The target is a DUF2171 domain-containing protein from Hyphomicrobiales incertae sedis.

Target sequence: MADNEQDLPIRPGMTVVGSDGADIGTVERIRRDQIILSAEDSDDELQHAIPLDWVERVSDEVQLDRSADEAMEEWEELA

Starting antibody Fv, numbered sequentially along each chain: VH: QVQLQQSGDDLVKPGASVKLSCKASGYDFTDYSIDWIKQRPGQGLEWIGRILPKRGILYYNEIFKGKATLTVDISSSTAYIQLSSLSSEDSAVYFCARGEFGYSGSAYWGQGTSVTVSS VL: DIQMTQSPASLSASVGETVTITCRTSGDIDDDLAWYQQKQGKSPQLLVYNADDLADGVPSRFSGSGSVTQYTLKISSLQPEDFGNYYCQHDLNLIPTFGGGTKVEIK

Here is the predicted structure of the unmutated complex.
Amino acid sequence: MADNEQDLPIRPGMTVVGSDGADIGTVERIRRDQIILSAEDSDDELQHAIPLDWVERVSDEVQLDRSADEAMEEWEELA
Amino acid sequence: QVQLQQSGDDLVKPGASVKLSCKASGYDFTDYSIDWIKQRPGQGLEWIGRILPKRGILYYNEIFKGKATLTVDISSSTAYIQLSSLSSEDSAVYFCARGEFGYSGSAYWGQGTSVTVSS
Amino acid sequence: DIQMTQSPASLSASVGETVTITCRTSGDIDDDLAWYQQKQGKSPQLLVYNADDLADGVPSRFSGSGSVTQYTLKISSLQPEDFGNYYCQHDLNLIPTFGGGTKVEIK
């Protein structure tokens, strides 16, 4: 069985959007309980991480439970 | 300090079901996923599944679908695994485990619960 | 699914020796690799995360290395308390897989 309806497949390359639909960034990889966003999409050229528990739903995009501005105020900067 | 306290060992009959618990403390339960891992006597570790407590998002190892059901009770900070239609192959130690943000693997483990299915 | 092949299945060594355990993956896991020690009747204990980062409280005689599809746990200057089972695990794409394990016996 290739697909599992109980899986929420978050994959590299998916767009992450806020609850408002605004673009936050692109998934580069998933670490334990974290989505790491591509640095190529950020203004400061740093990678940022967001907790998986912010994820509201996954479709062709990863939608968070807070607005893009709220996410970017609360997200973690990676060195 | 993070702790995962698992329920006591069980001796059960074939065909029955059992529900094991894993009570978390020392952190905000909804911030981290919980994994369940099976280990048969003298065997290696086998990942069963992962639950993200905030919304009940589930990931299962395909071979455990229909066998294992993962749930949580957020108000008591407790994760559960229910094992159905027990057979001798289900006799094992079952662990719950939690990771650390951005770290591979699981830094925190429960003490394990031994399930013995007697014929 | 990414498959894990851990070797050797067992080894014996004397106190003070250095041993190496290898974990190979069927695809690139981007260093999302962990190593565990498990003593008889106990829970696994995380030794190394992200391929080469030592977990808190783990003695410095343990080290992880490797990249892409081949990863190594090295135990330098084996101590009597190091006997037990060792497991690798990838944790990429939210579906982790454990290696088959390595039993380390101390002579």

All structures and binding effects here are model predictions, and experiments might show otherwise.

Round 1 introduces heavy Leu58Thr in CDR-H2 and heavy Tyr103Arg in CDR-H3. Leu58 grazes target Gln6 and Asp7, and Tyr103 grazes target Arg32. The pair is predicted to outperform the starting design and becomes the running best. Thr58 now brushes target Asn4, while Arg103 stays at the edge of target Arg32. These faint contacts do not explain the gain.

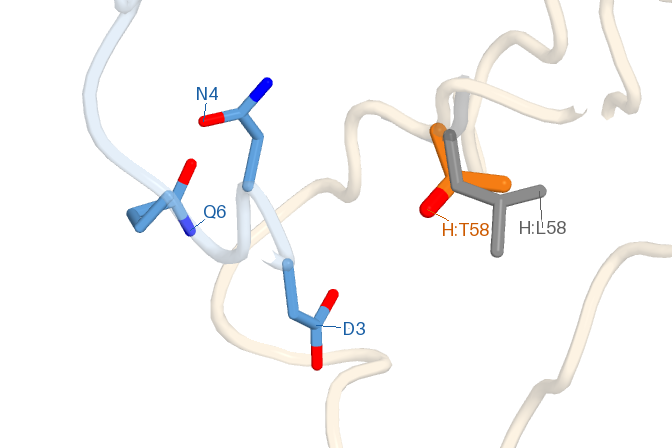
Heavy Leu58Thr near target Asp3, Asn4 and Gln6, with the old side chain gray, the new one orange and target residues blue. Here and below, any dashes link polar atoms that lie close in one sampled model; the description keeps to bonds found in a majority of the models.

Round 2 combines heavy Arg55Tyr in CDR-H2 with heavy Ala97Tyr in CDR-H3. Arg55 forms salt bridges with target Glu56 and Asp65, while Ala97 scarcely reaches target Arg32. The change is a loss for predicted binding and is dropped. Tyr55 packs against target Val55, Glu56 and Asp65 and hydrogen-bonds to the last, but Tyr97 makes no stable contact. The pose shifts, and the salt bridge to target Arg32 from heavy Asp35 gives way to one from light Asp32. A neutral ring may be a poor substitute for a cation beside two carboxylates.

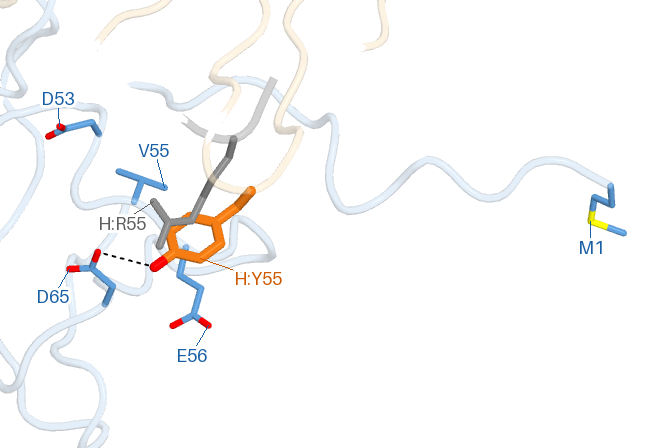
Heavy Arg55Tyr with target Asp53, Val55, Glu56 and Asp65.

Round 3 pairs the reversion heavy Arg103Tyr with light Leu94Pro in CDR-L3. Arg103 lies at the margin of target Arg32, and Leu94 packs against target Ile30. For this variant, the interface is predicted to bind far worse, and neither mutation is kept. No reliable pose emerges. Because the starting design docks with Tyr103, suspicion falls on the proline, which shortens the side chain and constrains the backbone.

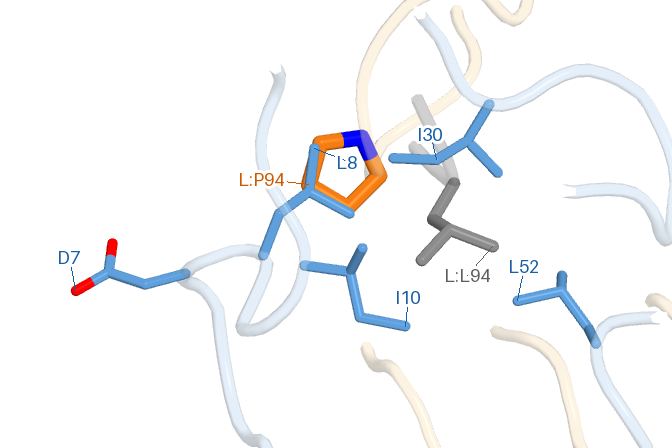
Light Leu94Pro, overlaid on the earlier design's pose, near target Leu8, Ile10, Ile30 and Leu52.

Round 4 tests heavy Phe101Thr in CDR-H3 and light Asn93Gly in CDR-L3. Phe101 rests on target Asp33 and Gln34. Asn93 packs against target Pro12 and Ile30 and hydrogen-bonds to the Ile30 backbone through both its side chain and its main chain. The set falls far below the running best in the predictions and is discarded. In a shifted pose, Thr101 only skims target Gln34 and Glu76, and Gly93 keeps just the main-chain bond. Lost packing at either site could be responsible.

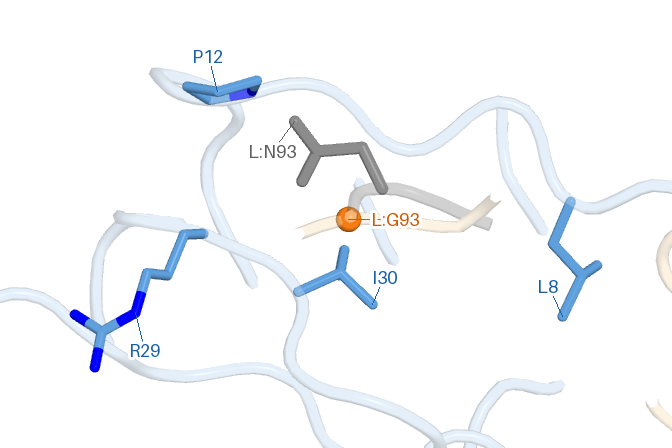
Light Asn93Gly with target Leu8, Pro12, Arg29 and Ile30.

Round 5 makes heavy Ser106Met in CDR-H3 and light Asp30Ser in CDR-L1. Ser106 hydrogen-bonds to target Arg32. Asp30 packs and forms a salt bridge with target Arg29, and its backbone bonds to target Arg31. Together the mutations are a gain for predicted binding, and both enter the running best. Met106 packs against target Arg32, while Ser30 retains only the packing on target Arg29. Heavy Ile57 and Tyr59 also gain contacts with target Leu8. Methionine may suit the aliphatic part of the arginine side chain, although its contribution cannot be separated from that of Ser30.

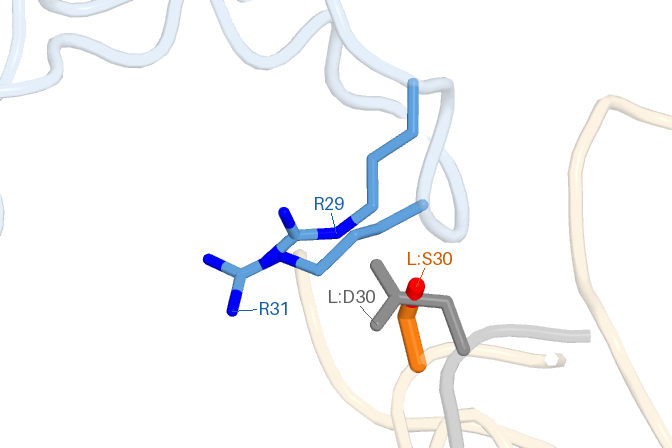
Light Asp30Ser beside target Arg29 and Arg31.

Round 6 brings in heavy Tyr59Arg in CDR-H2 and light Leu94Val. Tyr59 packs on target Gln6 and hydrogen-bonds to the backbone of target Leu8, while Leu94 contacts target Ile30. The variant is expected to bind far worse and is set aside. It cannot be placed with confidence. Arginine may fit poorly where the aromatic ring lay, and valine may be too short to reproduce the leucine contact.

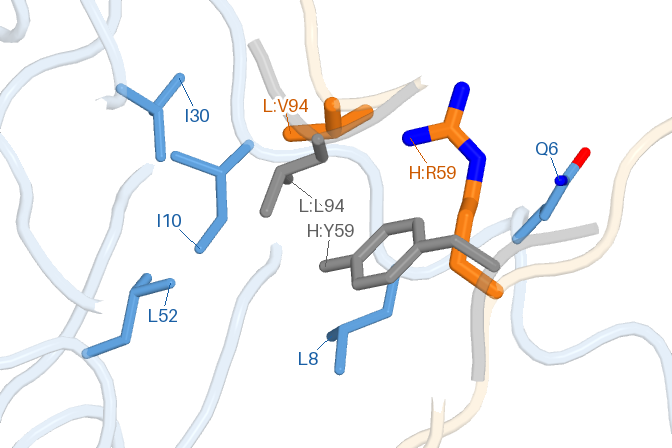
Heavy Tyr59Arg and light Leu94Val, overlaid on the earlier design's pose, with target Gln6, Leu8, Ile10, Ile30 and Leu52.

Round 7 applies heavy Phe101Thr and light Asn93Gly to the updated running best. As before, Phe101 lies on target Asp33 and Gln34, and Asn93 engages target Pro12 and Ile30. The pair is again predicted to underperform by a wide margin and is not retained. Thr101 packs instead on target Ala49 and Glu76, and Gly93 makes main-chain bonds with target Ile30 and Arg32. Heavy Asp35 loses its salt bridge to target Arg32. The new contacts apparently do not compensate for those removed.

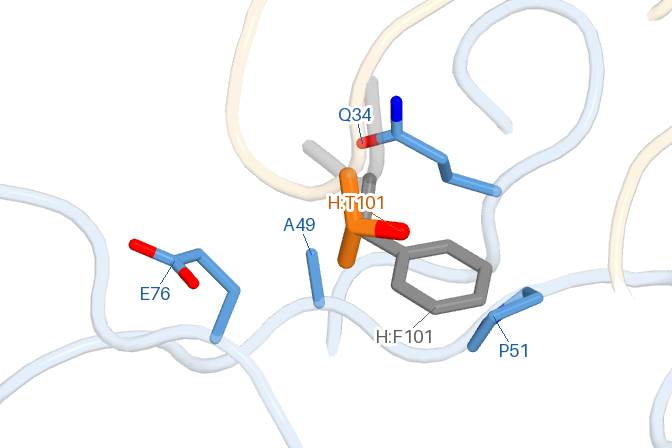
Heavy Phe101Thr, with the old binder overlaid on the new pose, near target Gln34, Ala49, Pro51 and Glu76.

Round 8 alters CDR-L3 with light Asn93Gln and Ile95Phe. Asn93 bonds to the backbone of target Ile30, whereas Ile95 makes only slight contact with target Gln6. The result is a large loss for computed binding, and the running best stands. The pose moves, Gln93 keeps only the main-chain bond to target Ile30, and Phe95 finds no steady partner. One extra methylene may put the amide out of register, though the bulkier Phe95 could also contribute.

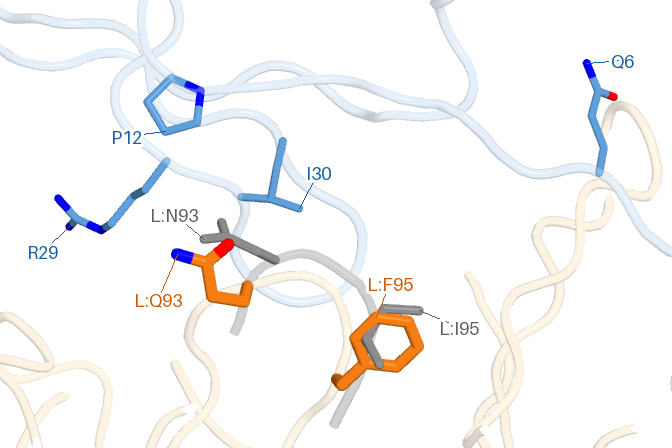
Light Asn93Gln and Ile95Phe with target Gln6, Pro12, Arg29 and Ile30.

Round 9 changes CDR-H2 with heavy Leu52Tyr and Arg55Met. Heavy Leu52 packs against target Leu52. Arg55 bridges to target Glu56 and Asp65 and hydrogen-bonds to the backbones of target Asp53 and Val55. This variant's interface is modelled as binding far worse, so both mutations are dropped. Tyr52 preserves the leucine contact, but Met55 merely packs on target Glu56. Heavy Gly105 and Met106 also lose hold of target Arg32. The likeliest cause is removal of the guanidinium group and its polar network.

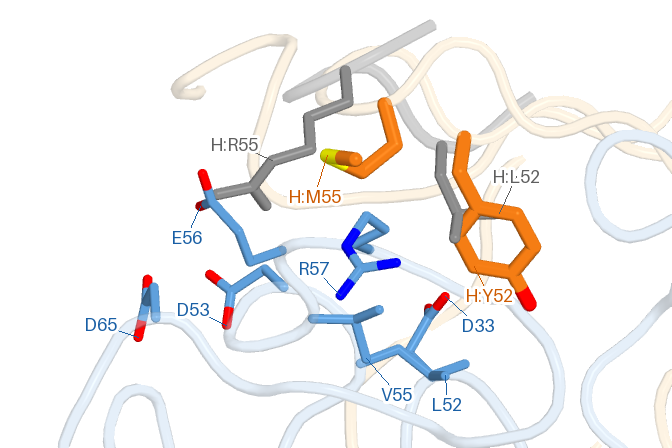
Heavy Arg55Met and Leu52Tyr with target Leu52, Asp53, Val55, Glu56 and Asp65.

Round 10 introduces heavy Asp31Gly in CDR-H1 and light Asp32Asn in CDR-L1. Heavy Asp31 sits near the like charge of target Asp53, and light Asp32 grazes target Ile30 and Arg31. Predicted binding is far below that of the running best, which is retained. No dependable pose is obtained. The contacts offer little explanation, since removing a repulsion should help, although light Asp32 may provide useful negative charge near the target's arginines.

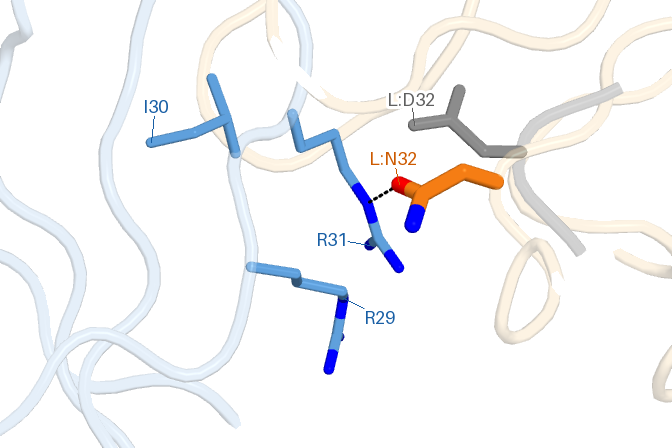
Light Asp32Asn near target Arg29, Ile30 and Arg31.

Round 11 combines heavy Gly102Thr in CDR-H3 with light Leu94Ser. Gly102 shares a backbone hydrogen bond with target Arg32, and Leu94 lies against target Ile30. The combination is a major loss for predicted binding and is not carried forward. Its placement on the target is uncertain. A branched side chain may hinder the close backbone approach that glycine allows, and serine offers little nonpolar surface.

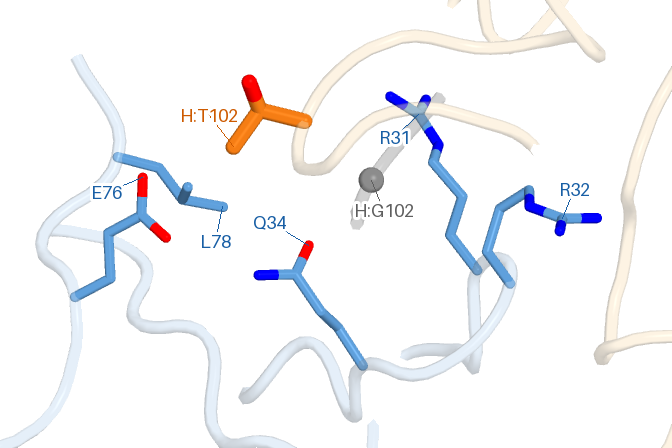
Heavy Gly102Thr with target Arg31, Arg32, Gln34, Glu76 and Leu78.

Round 12 tests heavy Arg103Tyr with light Leu94Ile. Arg103 only brushes target Arg32, while Leu94 packs on target Ile30. The variant is predicted to bind far worse and is discarded. Tyr103 skims target Arg31, Arg32 and Gln34, and Ile94 only grazes target Ile30, Arg32 and Leu52. The pose shifts and the heavy Asp35 salt bridge breaks. Since isoleucine and leucine are isomers, shape may matter at light position 94, although the reversion could share the cost.

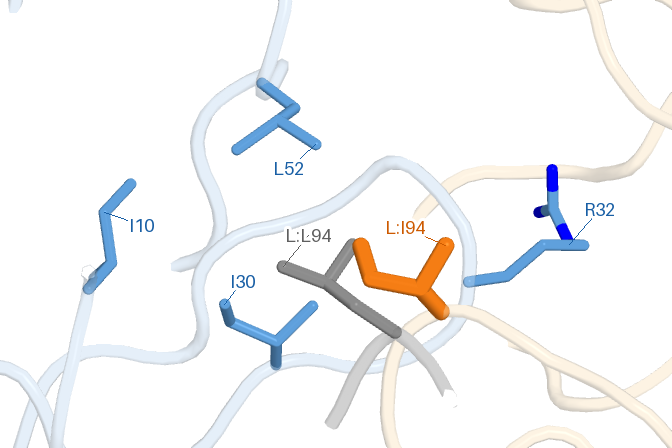
Light Leu94Ile with target Ile10, Ile30, Arg32 and Leu52.

Round 13 pairs heavy Gly56Asp in CDR-H2 with light Leu94Ala. Gly56 has no stable target contact, and Leu94 rests on target Ile30. In the predictions the set trails the running best by a large margin, and it is dropped. Asp56 also makes no lasting contact, Ala94 hardly reaches target Ile30, and heavy Met106 no longer packs on target Arg32. Reduced hydrophobic packing is a plausible cause, though replacing glycine could also strain CDR-H2.

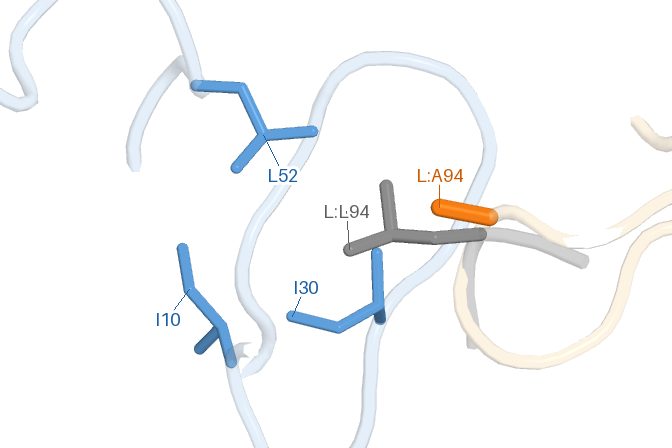
Light Leu94Ala near target Ile10, Ile30 and Leu52.

Round 14 makes heavy Arg55Met and Tyr59Asn. Arg55 holds target Glu56, Asp65 and the nearby backbone, while Tyr59 contacts target Gln6 and Leu8. The change is a large loss for modelled binding, and neither mutation is kept. The complex has no well-defined pose, perhaps because CDR-H2 gives up two attachment points at once.

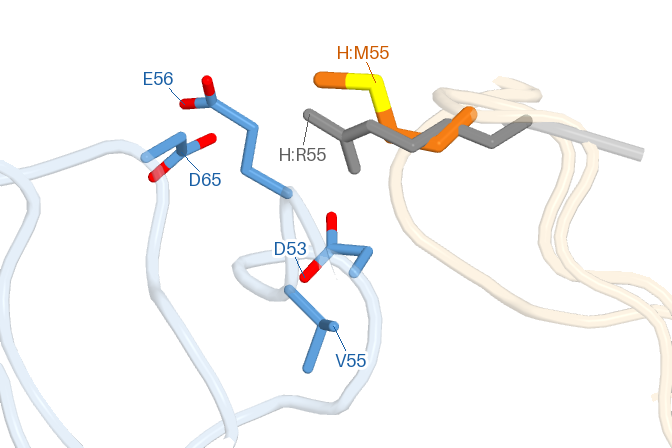
Heavy Arg55Met with target Asp53, Val55, Glu56 and Asp65.

Round 15 introduces light Leu92Arg and Leu94Thr in CDR-L3. These leucines pack against target Arg29 and Ile30, respectively. For this variant, the interface is expected to bind far worse, leaving the running best unchanged. Arg92 still packs on target Arg29 but brings a like charge beside it, and Thr94 makes only glancing contacts. The pose shifts and the heavy Asp35 salt bridge is lost. Repulsion and poorer packing may both contribute.

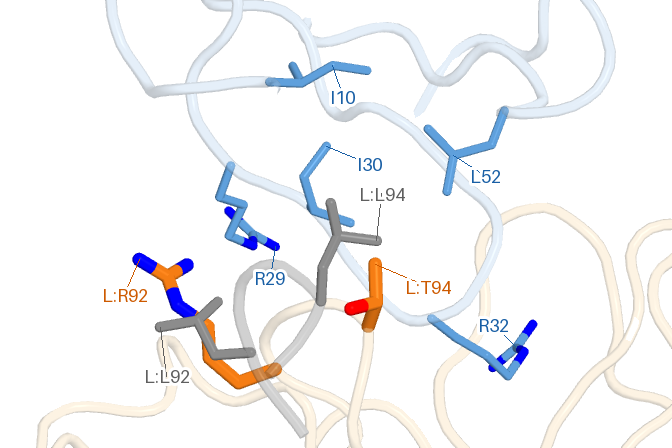
Light Leu94Thr and Leu92Arg with target Ile10, Arg29, Ile30, Arg32 and Leu52.

Round 16 combines heavy Glu100Asp in CDR-H3 with light Asn93Leu. Glu100 grazes target Arg32, while Asn93 packs on target Pro12 and Ile30 and bonds to the Ile30 backbone. The set is predicted to fall far short of the running best and is discarded. In an altered pose, the Asp100 backbone bonds to target Arg32, and Leu93 makes only main-chain bonds to target Ile30 and Arg32. The heavy Asp35 salt bridge disappears. Leucine resembles asparagine in size but cannot donate its side-chain hydrogen bond, which may account for part of the loss.

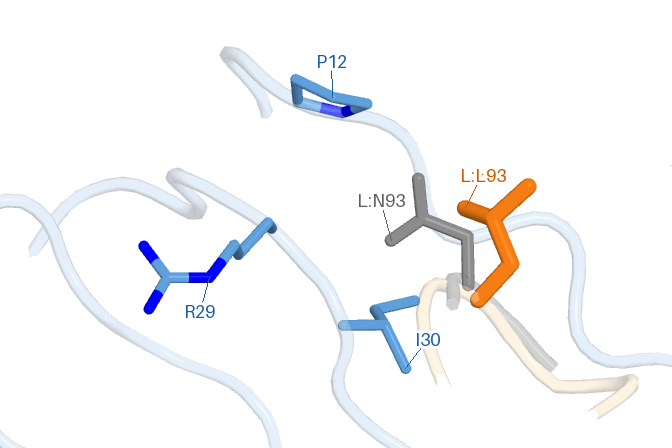
Light Asn93Leu with target Pro12, Arg29 and Ile30.

The best design overall is that of round 5, carrying heavy Leu58Thr, Tyr103Arg and Ser106Met and light Asp30Ser. It is predicted to bind far better than the starting design, with moderate confidence in the modelled interface.

Final sequence: VH: QVQLQQSGDDLVKPGASVKLSCKASGYDFTDYSIDWIKQRPGQGLEWIGRILPKRGITYYNEIFKGKATLTVDISSSTAYIQLSSLSSEDSAVYFCARGEFGRSGMAYWGQGTSVTVSS VL: DIQMTQSPASLSASVGETVTITCRTSGDISDDLAWYQQKQGKSPQLLVYNADDLADGVPSRFSGSGSVTQYTLKISSLQPEDFGNYYCQHDLNLIPTFGGGTKVEIK

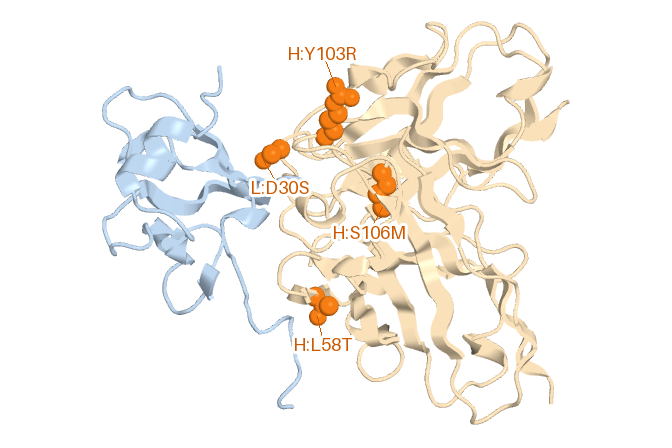
The final complex, with the target pale blue, the binder pale orange and the side chains that differ from the start shown as orange spheres.

The predictions favor a binder that surrounds target Arg32, with carboxylates at heavy Asp35 and light Asp91, backbone bonds from heavy Gly102 and Gly105, and nonpolar packing from heavy Met106. Next to it, target Asp33 and Gln34 take the ring of heavy Phe101, and target Asp33 accepts hydrogen bonds from heavy Ser33. Along target Arg29 and Ile30, the preferred residues are light Leu92, a short amide at light Asn93, and leucine specifically at light position 94. The salt bridge to target Arg29 appears dispensable. Target Glu56 and Asp65 call for a long cationic hydrogen-bond donor, heavy Arg55, while target Gln6 and Leu8 are served by heavy Tyr59 and Ile57.

The predictions disfavor neutral replacements for heavy Arg55, smaller or β-branched residues at light 94, substitution of light Asn93, and positive charge at light 92. Because every mutation was tested with a partner, these single-position preferences remain inferences.